# Mutating a minibinder against a Vibrio DUF2195 family protein

The binder covers an exposed β-strand edge and a neighbouring, partly aromatic patch on its target, a DUF2195 family protein from Vibrio. The sequence used here may be just one domain of that protein.

Target sequence: MNNRMWRLSVISALSLLSFGLSASSLSVKLINDENRLDLNIEVHQMNTWQATAKSDCTYYSKVTENYSDRDKTFVSGYLLQARLSCVHGEHNSDYYLLPELFLSKNGKAAVSFGDDDSVTFHYEVSLS

Starting binder, 91 residues: MKRKRRRLSIIYSRPKPISEEAKEKAKELVKEYAEKRGFEAESNETDDPNALEFDLYYDEDVDFTLDLSVLIDDDDRVKVSEQIDLKKEKQ

Co-folded model of the target and the binder:
């Protein structure tokens, strides 16, 4: 009977190690003239587009390792590509290509546009 | 009536301190990027040794798309690149 309990314990431990944990997450803040989003996104797979819906918007994101040189690899860097689709009633929808961001693991990047008195667009992402 | 200047602000941070050599290189590359386009660039000193902050100033009537991103890798190599712009509908 001891051998059966050992086998079950080993199987359970291996199952817990396979896909139980996400490797990365994004904390996204976006403010523009028409939208305000705060998102926490689990990155399930690198190099794959994923969609996260909130309110009237869907945030599409893809995280890839940054490869800036044919002969070299930047292992510590990530490229975030993103798009935003928002529906404003039955007849109106907007689609935005968001700025691409370079990110370090556990780092932050932000881009803001505006004038002297105000910010009209703010896009900030942290990668954990 | 005075014309409002437009401002682009860029923030980058990572968990490891950025060497002074990498900070100076990043400032140089951002300034070069700005000068090619007729912008003024200002690098803002911060208390955070892990972070860089830049402001670029440009006139409202300049027809351009601007997207600037900074990366500093584990070897403190600095990359500053132009990204695909945020596209807005024209009126």

In the starting model, the binder's first strand pairs with the target's edge strand: Arg7, Ser9, Ile11 and Ser13 form backbone hydrogen bonds with target Gly114, Ser112, Ala110 and Lys108, respectively. Binder Ser69 and Leu71, on the fourth strand, and Ser81, on the fifth, gather around target Phe102.

All structures and outcomes here come from computed predictions of the interface, and no affinity has been measured. Each mutant is built from, and compared with, the best design so far, called the reference. Mutations are always in the binder.

## Arg5→Tyr and Arg14→Tyr

Together, Arg5→Tyr and Arg14→Tyr are predicted to destabilize the complex severely. In the reference, Arg5 grazes target Gly114, Asp115 and Asp116, while Arg14 lies loosely against target Ser104 and Gly107. The mutant cannot be placed reliably on the target, so its contacts are unknown. Losing a positive charge near the aspartates may matter, but the two mutations cannot be judged separately. Both are dropped.

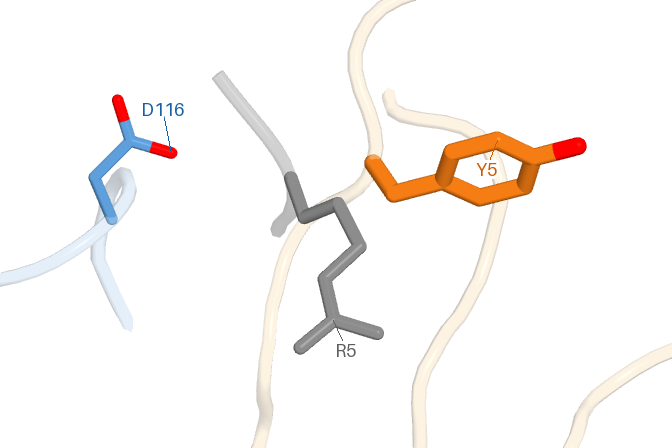
Arg5→Tyr near target Asp116, with the old side chain in gray, the new one in orange and target residues in blue. These views use one predicted model apiece and draw its polar contacts as dashes; a bond that most other predictions lack is treated as absent in the text.

## Pro15→Gly and Lys79→Glu

With Pro15→Gly and Lys79→Glu, predicted affinity increases. Loop residue Pro15 rests against target Asn106, whereas glycine only brushes Lys105 and Asn106. On the fifth strand, Lys79 makes marginal contact with target Asn66 and Phe102, while its glutamate replacement hydrogen-bonds to Asn66 and leans on Phe102. Binder Leu71 also gains contact with target Ser76.

A carboxylate is a good partner for an asparagine amide, and glycine may let the loop relax. Either could account for the gain. Both mutations are kept, and this mutant becomes the reference.

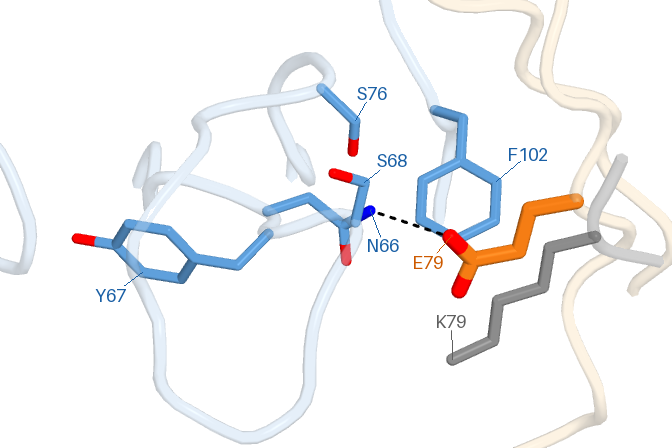
Lys79→Glu with target Asn66, Tyr67, Ser68, Ser76 and Phe102.

## Ser9→Thr

Ser9→Thr is predicted to stabilize the complex. Both residues make the same backbone hydrogen bond with target Ser112, but the binder shifts. Its Arg5 forms a salt bridge with target Asp116, Arg6 settles against Phe113, and Tyr12 against Phe102. In exchange, Ile11 stops packing against target Ala110, and hydrogen bonds from Tyr12 to Ser104 and from Ser13 to the Lys108 backbone disappear.

Threonine is β-branched and favors an extended backbone, so it may steady the pairing strand. The mutation is carried forward into the new reference.

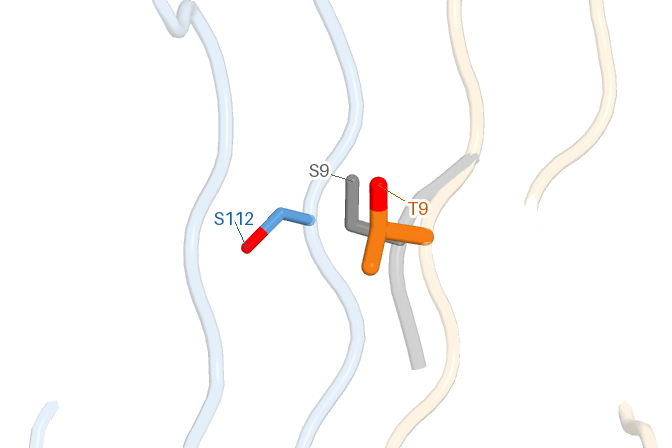
Ser9→Thr beside target Ser112.

## Glu89→Lys

Glu89→Lys leaves computed binding essentially unchanged. Glu89, in the binder's tail, has no lasting target contact, and lysine only skims target Ser93, Asp94 and Tyr95. Binder Arg77 picks up contact with target Ser68. The tail is probably too peripheral for this charge reversal to matter, and the reference stands.

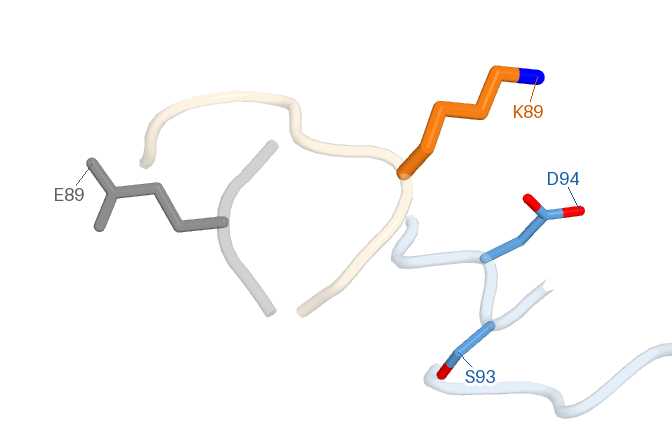
Glu89→Lys near target Ser93 and Asp94, with the reference binder superposed on the mutant.

## Leu8→Thr

Predicted affinity holds about level with Leu8→Thr. Like leucine, threonine lies against target Phe113. The binder moves, gaining hydrogen bonds from Arg7 to the target Asp115 backbone, Tyr12 to Ser104, and Ser13 to the Lys108 backbone. It gives up the Arg5 salt bridge and Arg6's packing on Phe113 and Gly114. These changes seem to cancel, and the reference keeps leucine.

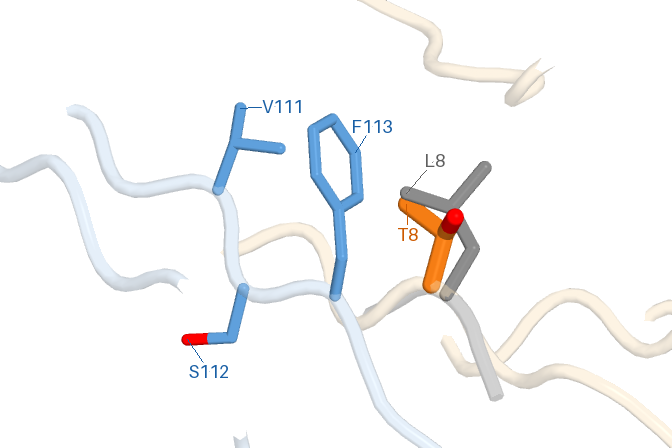
Leu8→Thr with target Val111, Ser112 and Phe113.

## Asp47→Glu and Ser69→Pro

Computed binding goes down with Asp47→Glu and Ser69→Pro. Loop position 47 stays clear of the target with either acid. In the reference, Ser69 sits against target Glu100 and hydrogen-bonds to its backbone, whereas proline manages only a glancing contact with Pro99. Binder Ser81 gains a hydrogen bond to Glu100, but Phe64 loses target Phe113 and Gln83 loses Leu97.

Proline has neither a hydroxyl nor a backbone NH and fits poorly within strands. That makes it the likelier cause, although this pair alone cannot establish it. Neither mutation is kept.

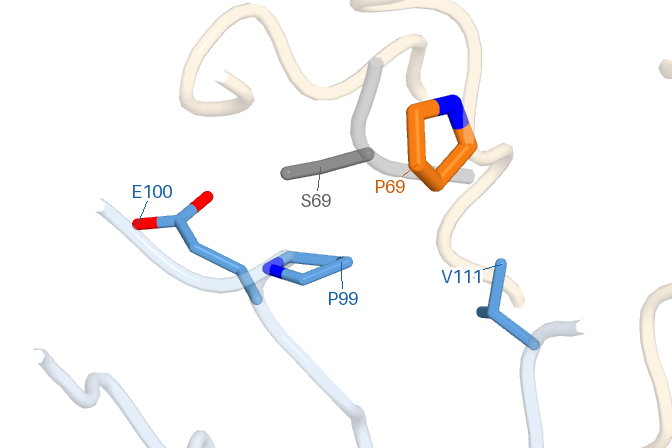
Ser69→Pro with target Pro99, Glu100 and Val111.

## Leu71→Asn and Lys90→Glu

Combining Leu71→Asn with Lys90→Glu makes predicted affinity decrease sharply. Leu71 nestles among target Leu79, Glu100, Leu101 and Phe102, and asparagine retains only Phe102. Position 90, in the tail, has no stable contact before or after. The binder shifts, losing the Arg5 salt bridge and Arg6's packing while regaining the Ile11, Tyr12 and Ser13 contacts that were lost with Ser9→Thr.

A polar amide is a poor substitute for leucine in a largely hydrophobic site, which plausibly explains the drop, though the tail mutation may contribute. The reference is unchanged.

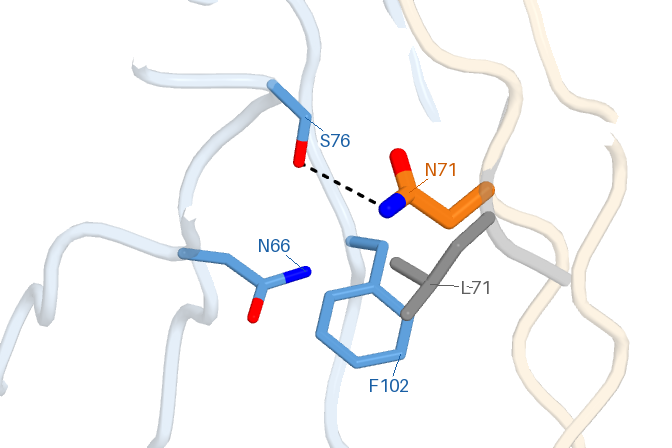
Leu71→Asn with target Asn66, Ser76 and Phe102, with the reference binder superposed on the mutant.

## Ser69→Pro

On its own, Ser69→Pro is predicted to destabilize the complex. Serine's hydrogen bond and packing with target Glu100 vanish, and proline finds no steady partner. Proline is thus enough to cause a predicted loss without Asp47→Glu, probably by removing a polar anchor and distorting the fourth strand. Serine stays.

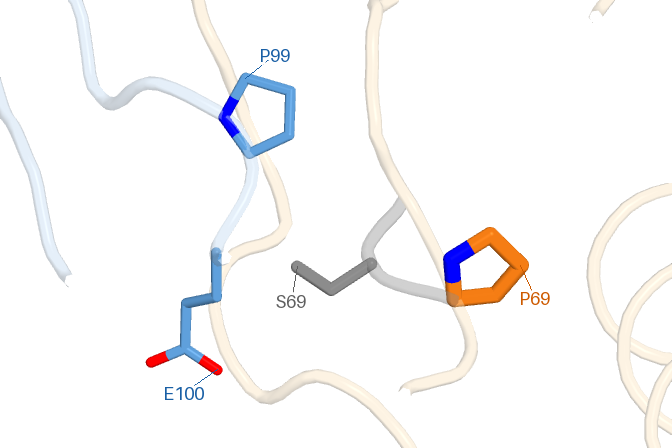
Ser69→Pro near target Pro99 and Glu100.

## Leu8→Thr and Ser69→Pro

When Leu8→Thr accompanies Ser69→Pro, computed binding goes down steeply. The binder adopts a different pose. Position 8 trades its packing on target Phe113 for a backbone hydrogen bond with Ser112, which is Thr9's partner in the reference. Pro69 leaves target Glu100 and merely grazes Phe102.

The strand pairing appears to have slipped. Leu8→Thr is neutral alone, yet here it deepens the predicted loss from proline, perhaps because leucine helps hold the alignment once the other anchor is gone. The mutant is discarded.

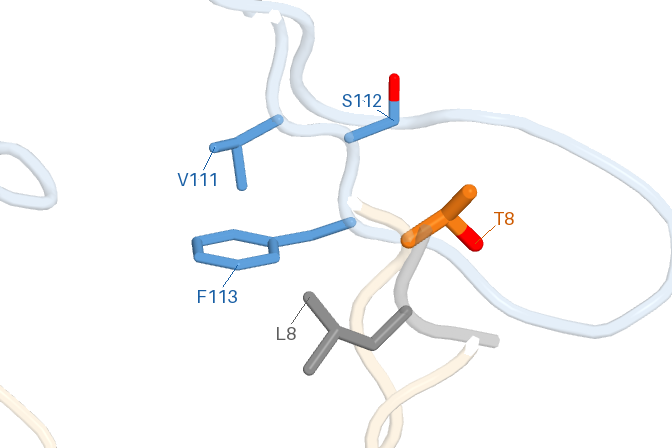
Leu8→Thr alongside target Val111, Ser112 and Phe113.

## Arg37→Tyr

Arg37→Tyr decreases predicted affinity. Neither side chain at this helix position holds a contact with the target. Elsewhere, binder Arg5 exchanges its salt bridge with target Asp116 for a hydrogen bond to that residue's backbone, and Arg6 pairs with Asp115 while leaving Gly114. Binder Asp67 gains contact with target Phe113 as Leu8 loses it. Any effect appears indirect, and the contacts offer no clear cause. Arg37 is retained.

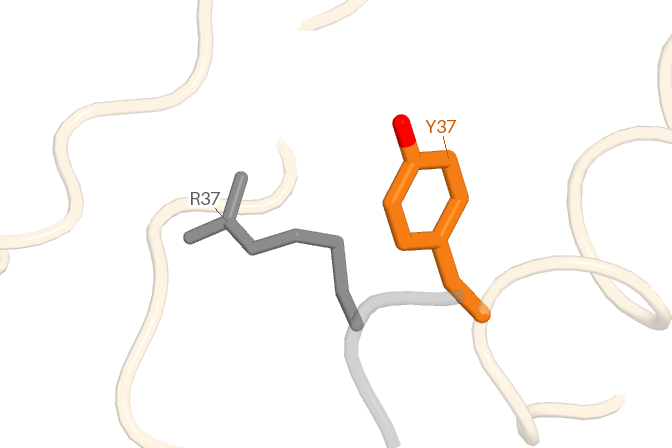
Arg37→Tyr, with no target residue close enough to be drawn.

## Arg7→Glu and Asp74→Ala

The pair Arg7→Glu and Asp74→Ala is predicted to destabilize the complex strongly. Position 7 keeps its backbone hydrogen bond with target Gly114, but glutamate puts a negative charge close to Asp116. In its loop, binder Asp74 hydrogen-bonds to target Ser76 and Ser104, whereas alanine can only rest against Ser76. Packing also lapses between binder Arg6 and target Gly114, Tyr12 and Ala109, and Gln83 and Leu97.

Charge repulsion and lost hydrogen bonds are both credible causes, in unknown proportions. Neither mutation is adopted.

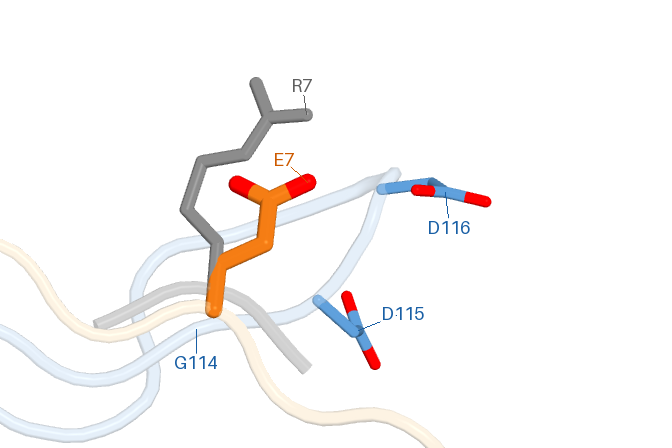
Arg7→Glu with target Gly114, Asp115 and Asp116.

## Ile72→Val

With Ile72→Val, predicted affinity decreases greatly. Both side chains make only faint contact with target Phe102. The binder nevertheless shifts, so that Phe64 and Leu66 lose target Phe113 and Arg6 loses Gly114. The local contacts do not explain so large an effect, though isoleucine's extra carbon may support the binder's own packing. The reference keeps Ile72.

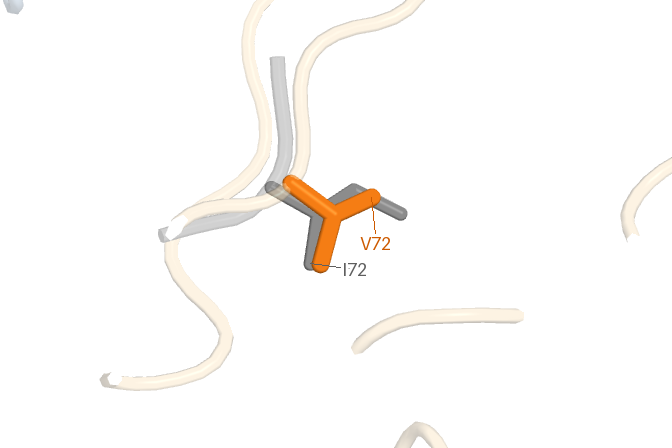
Ile72→Val, with the reference binder superposed on the mutant and no target residue near enough to show.

## Ser69→His

Computed binding goes down markedly with Ser69→His. Histidine preserves serine's packing and hydrogen bond with target Glu100 and also reaches Phe102. The binder moves, however: Tyr12 loses its packing on target Phe102 and Ala109, and Arg6 leaves Phe113. The Ile11, Tyr12 and Ser13 contacts that were lost with Ser9→Thr return.

Keeping the Glu100 hydrogen bond is evidently not enough, and the bulky ring may crowd the interface. Taken with proline, this suggests that the position needs a residue both small and able to hydrogen-bond. Serine remains.

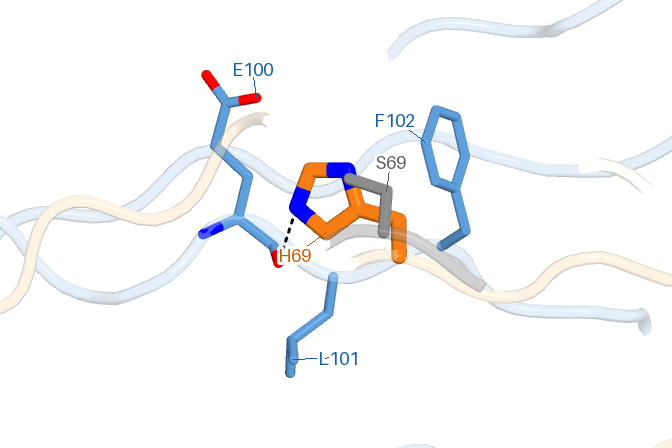
Ser69→His with target Glu100, Leu101 and Phe102.

## Tyr12→Phe and Leu68→Glu

Tyr12→Phe together with Leu68→Glu is predicted to destabilize the complex. Tyr12 hydrogen-bonds to the backbone of target Phe102 and packs against Phe102 and Ala109, while phenylalanine only brushes Lys108. Leu68 lightly touches target Pro99, a contact that glutamate lacks. Binder Ser13 exchanges its backbone pairing with target Lys108 for contacts with Leu103 and Ser104. Ile11 regains target Ala110, but Leu66 loses Phe113 and Leu71 loses Leu79.

The tyrosine hydroxyl may hold the ring in place, although a new charge at position 68 could also disturb the fourth strand. Both mutations are left behind.

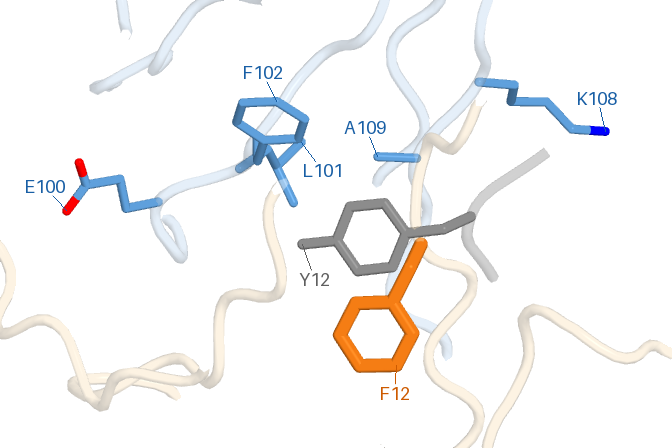
Tyr12→Phe with target Glu100, Leu101, Phe102, Lys108 and Ala109.

## Arg77→Tyr

Arg77→Tyr brings a large decrease in predicted affinity. On the fifth strand, arginine skims target Thr73 and Val75, whereas tyrosine lies against target Arg70. Binder Arg6 also gains a salt bridge with target Asp115. These added contacts do not account for the drop, and the lost positive charge is only a possible cause. Arg77 stays.

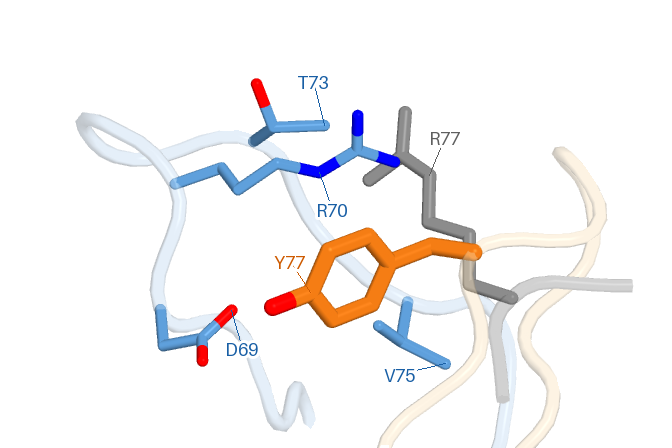
Arg77→Tyr with target Asp69, Arg70, Thr73 and Val75.

## Asp73→Asn

Computed binding is about the same with Asp73→Asn. Both side chains rest against target Phe102, while binder Gln83 loses contact with target Leu97. Aspartate and asparagine have similar shapes, so fit seems to matter more than charge here. The reference is retained.

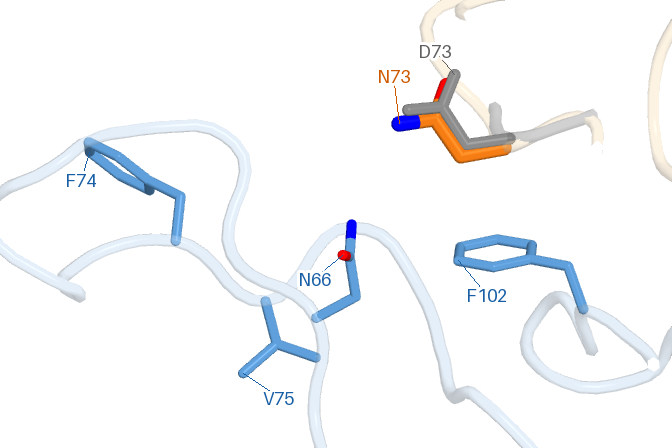
Asp73→Asn with target Asn66, Phe74, Val75 and Phe102.

## The best design

The best design carries Pro15→Gly, Lys79→Glu and Ser9→Thr. Its predicted binding is far better than that of the starting binder, and its interface is modelled with confidence.

Final sequence: MKRKRRRLTIIYSRGKPISEEAKEKAKELVKEYAEKRGFEAESNETDDPNALEFDLYYDEDVDFTLDLSVLIDDDDRVEVSEQIDLKKEKQ

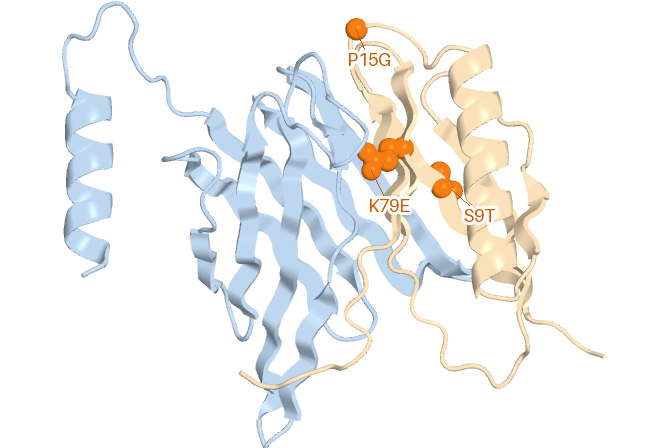
The whole final complex, with the target in pale blue, the binder in pale orange and side chains that differ from the start as orange spheres.

## What this target wants from a binder

The predictions favor a binder strand paired with the target's edge from Lys108 to Gly114, through binder positions 7, 9, 11 and 13, with threonine preferred to serine at 9. Positive residues suit the end near target Asp115 and Asp116, where Arg5 forms a salt bridge. Binder Arg6, Leu8, Phe64 and Leu66 cover target Phe113.

Around target Glu100 and Phe102, the models favor a small hydrogen-bonding serine at binder position 69 and a hydrophobic leucine at 71. Tyr12 supplies both a ring and a hydrogen bond, Asp74 accepts bonds from target Ser76 and Ser104, and Gln83 contacts Leu97 and Glu100. Gly15 and Glu79 are favored as a pair. The evidence for positions 5, 7, 12, 71 and 74 rests on modelled contacts and double mutants, so it is less certain.

The predictions argue against proline or histidine at binder position 69 and, more tentatively, against a polar residue at 71 or an acid near target Asp116. They also favor keeping Arg37, Ile72 and Arg77, despite little or no direct contact. Asparagine at 73 and lysine at 89 are tolerated, as is threonine at 8 in an otherwise unchanged binder.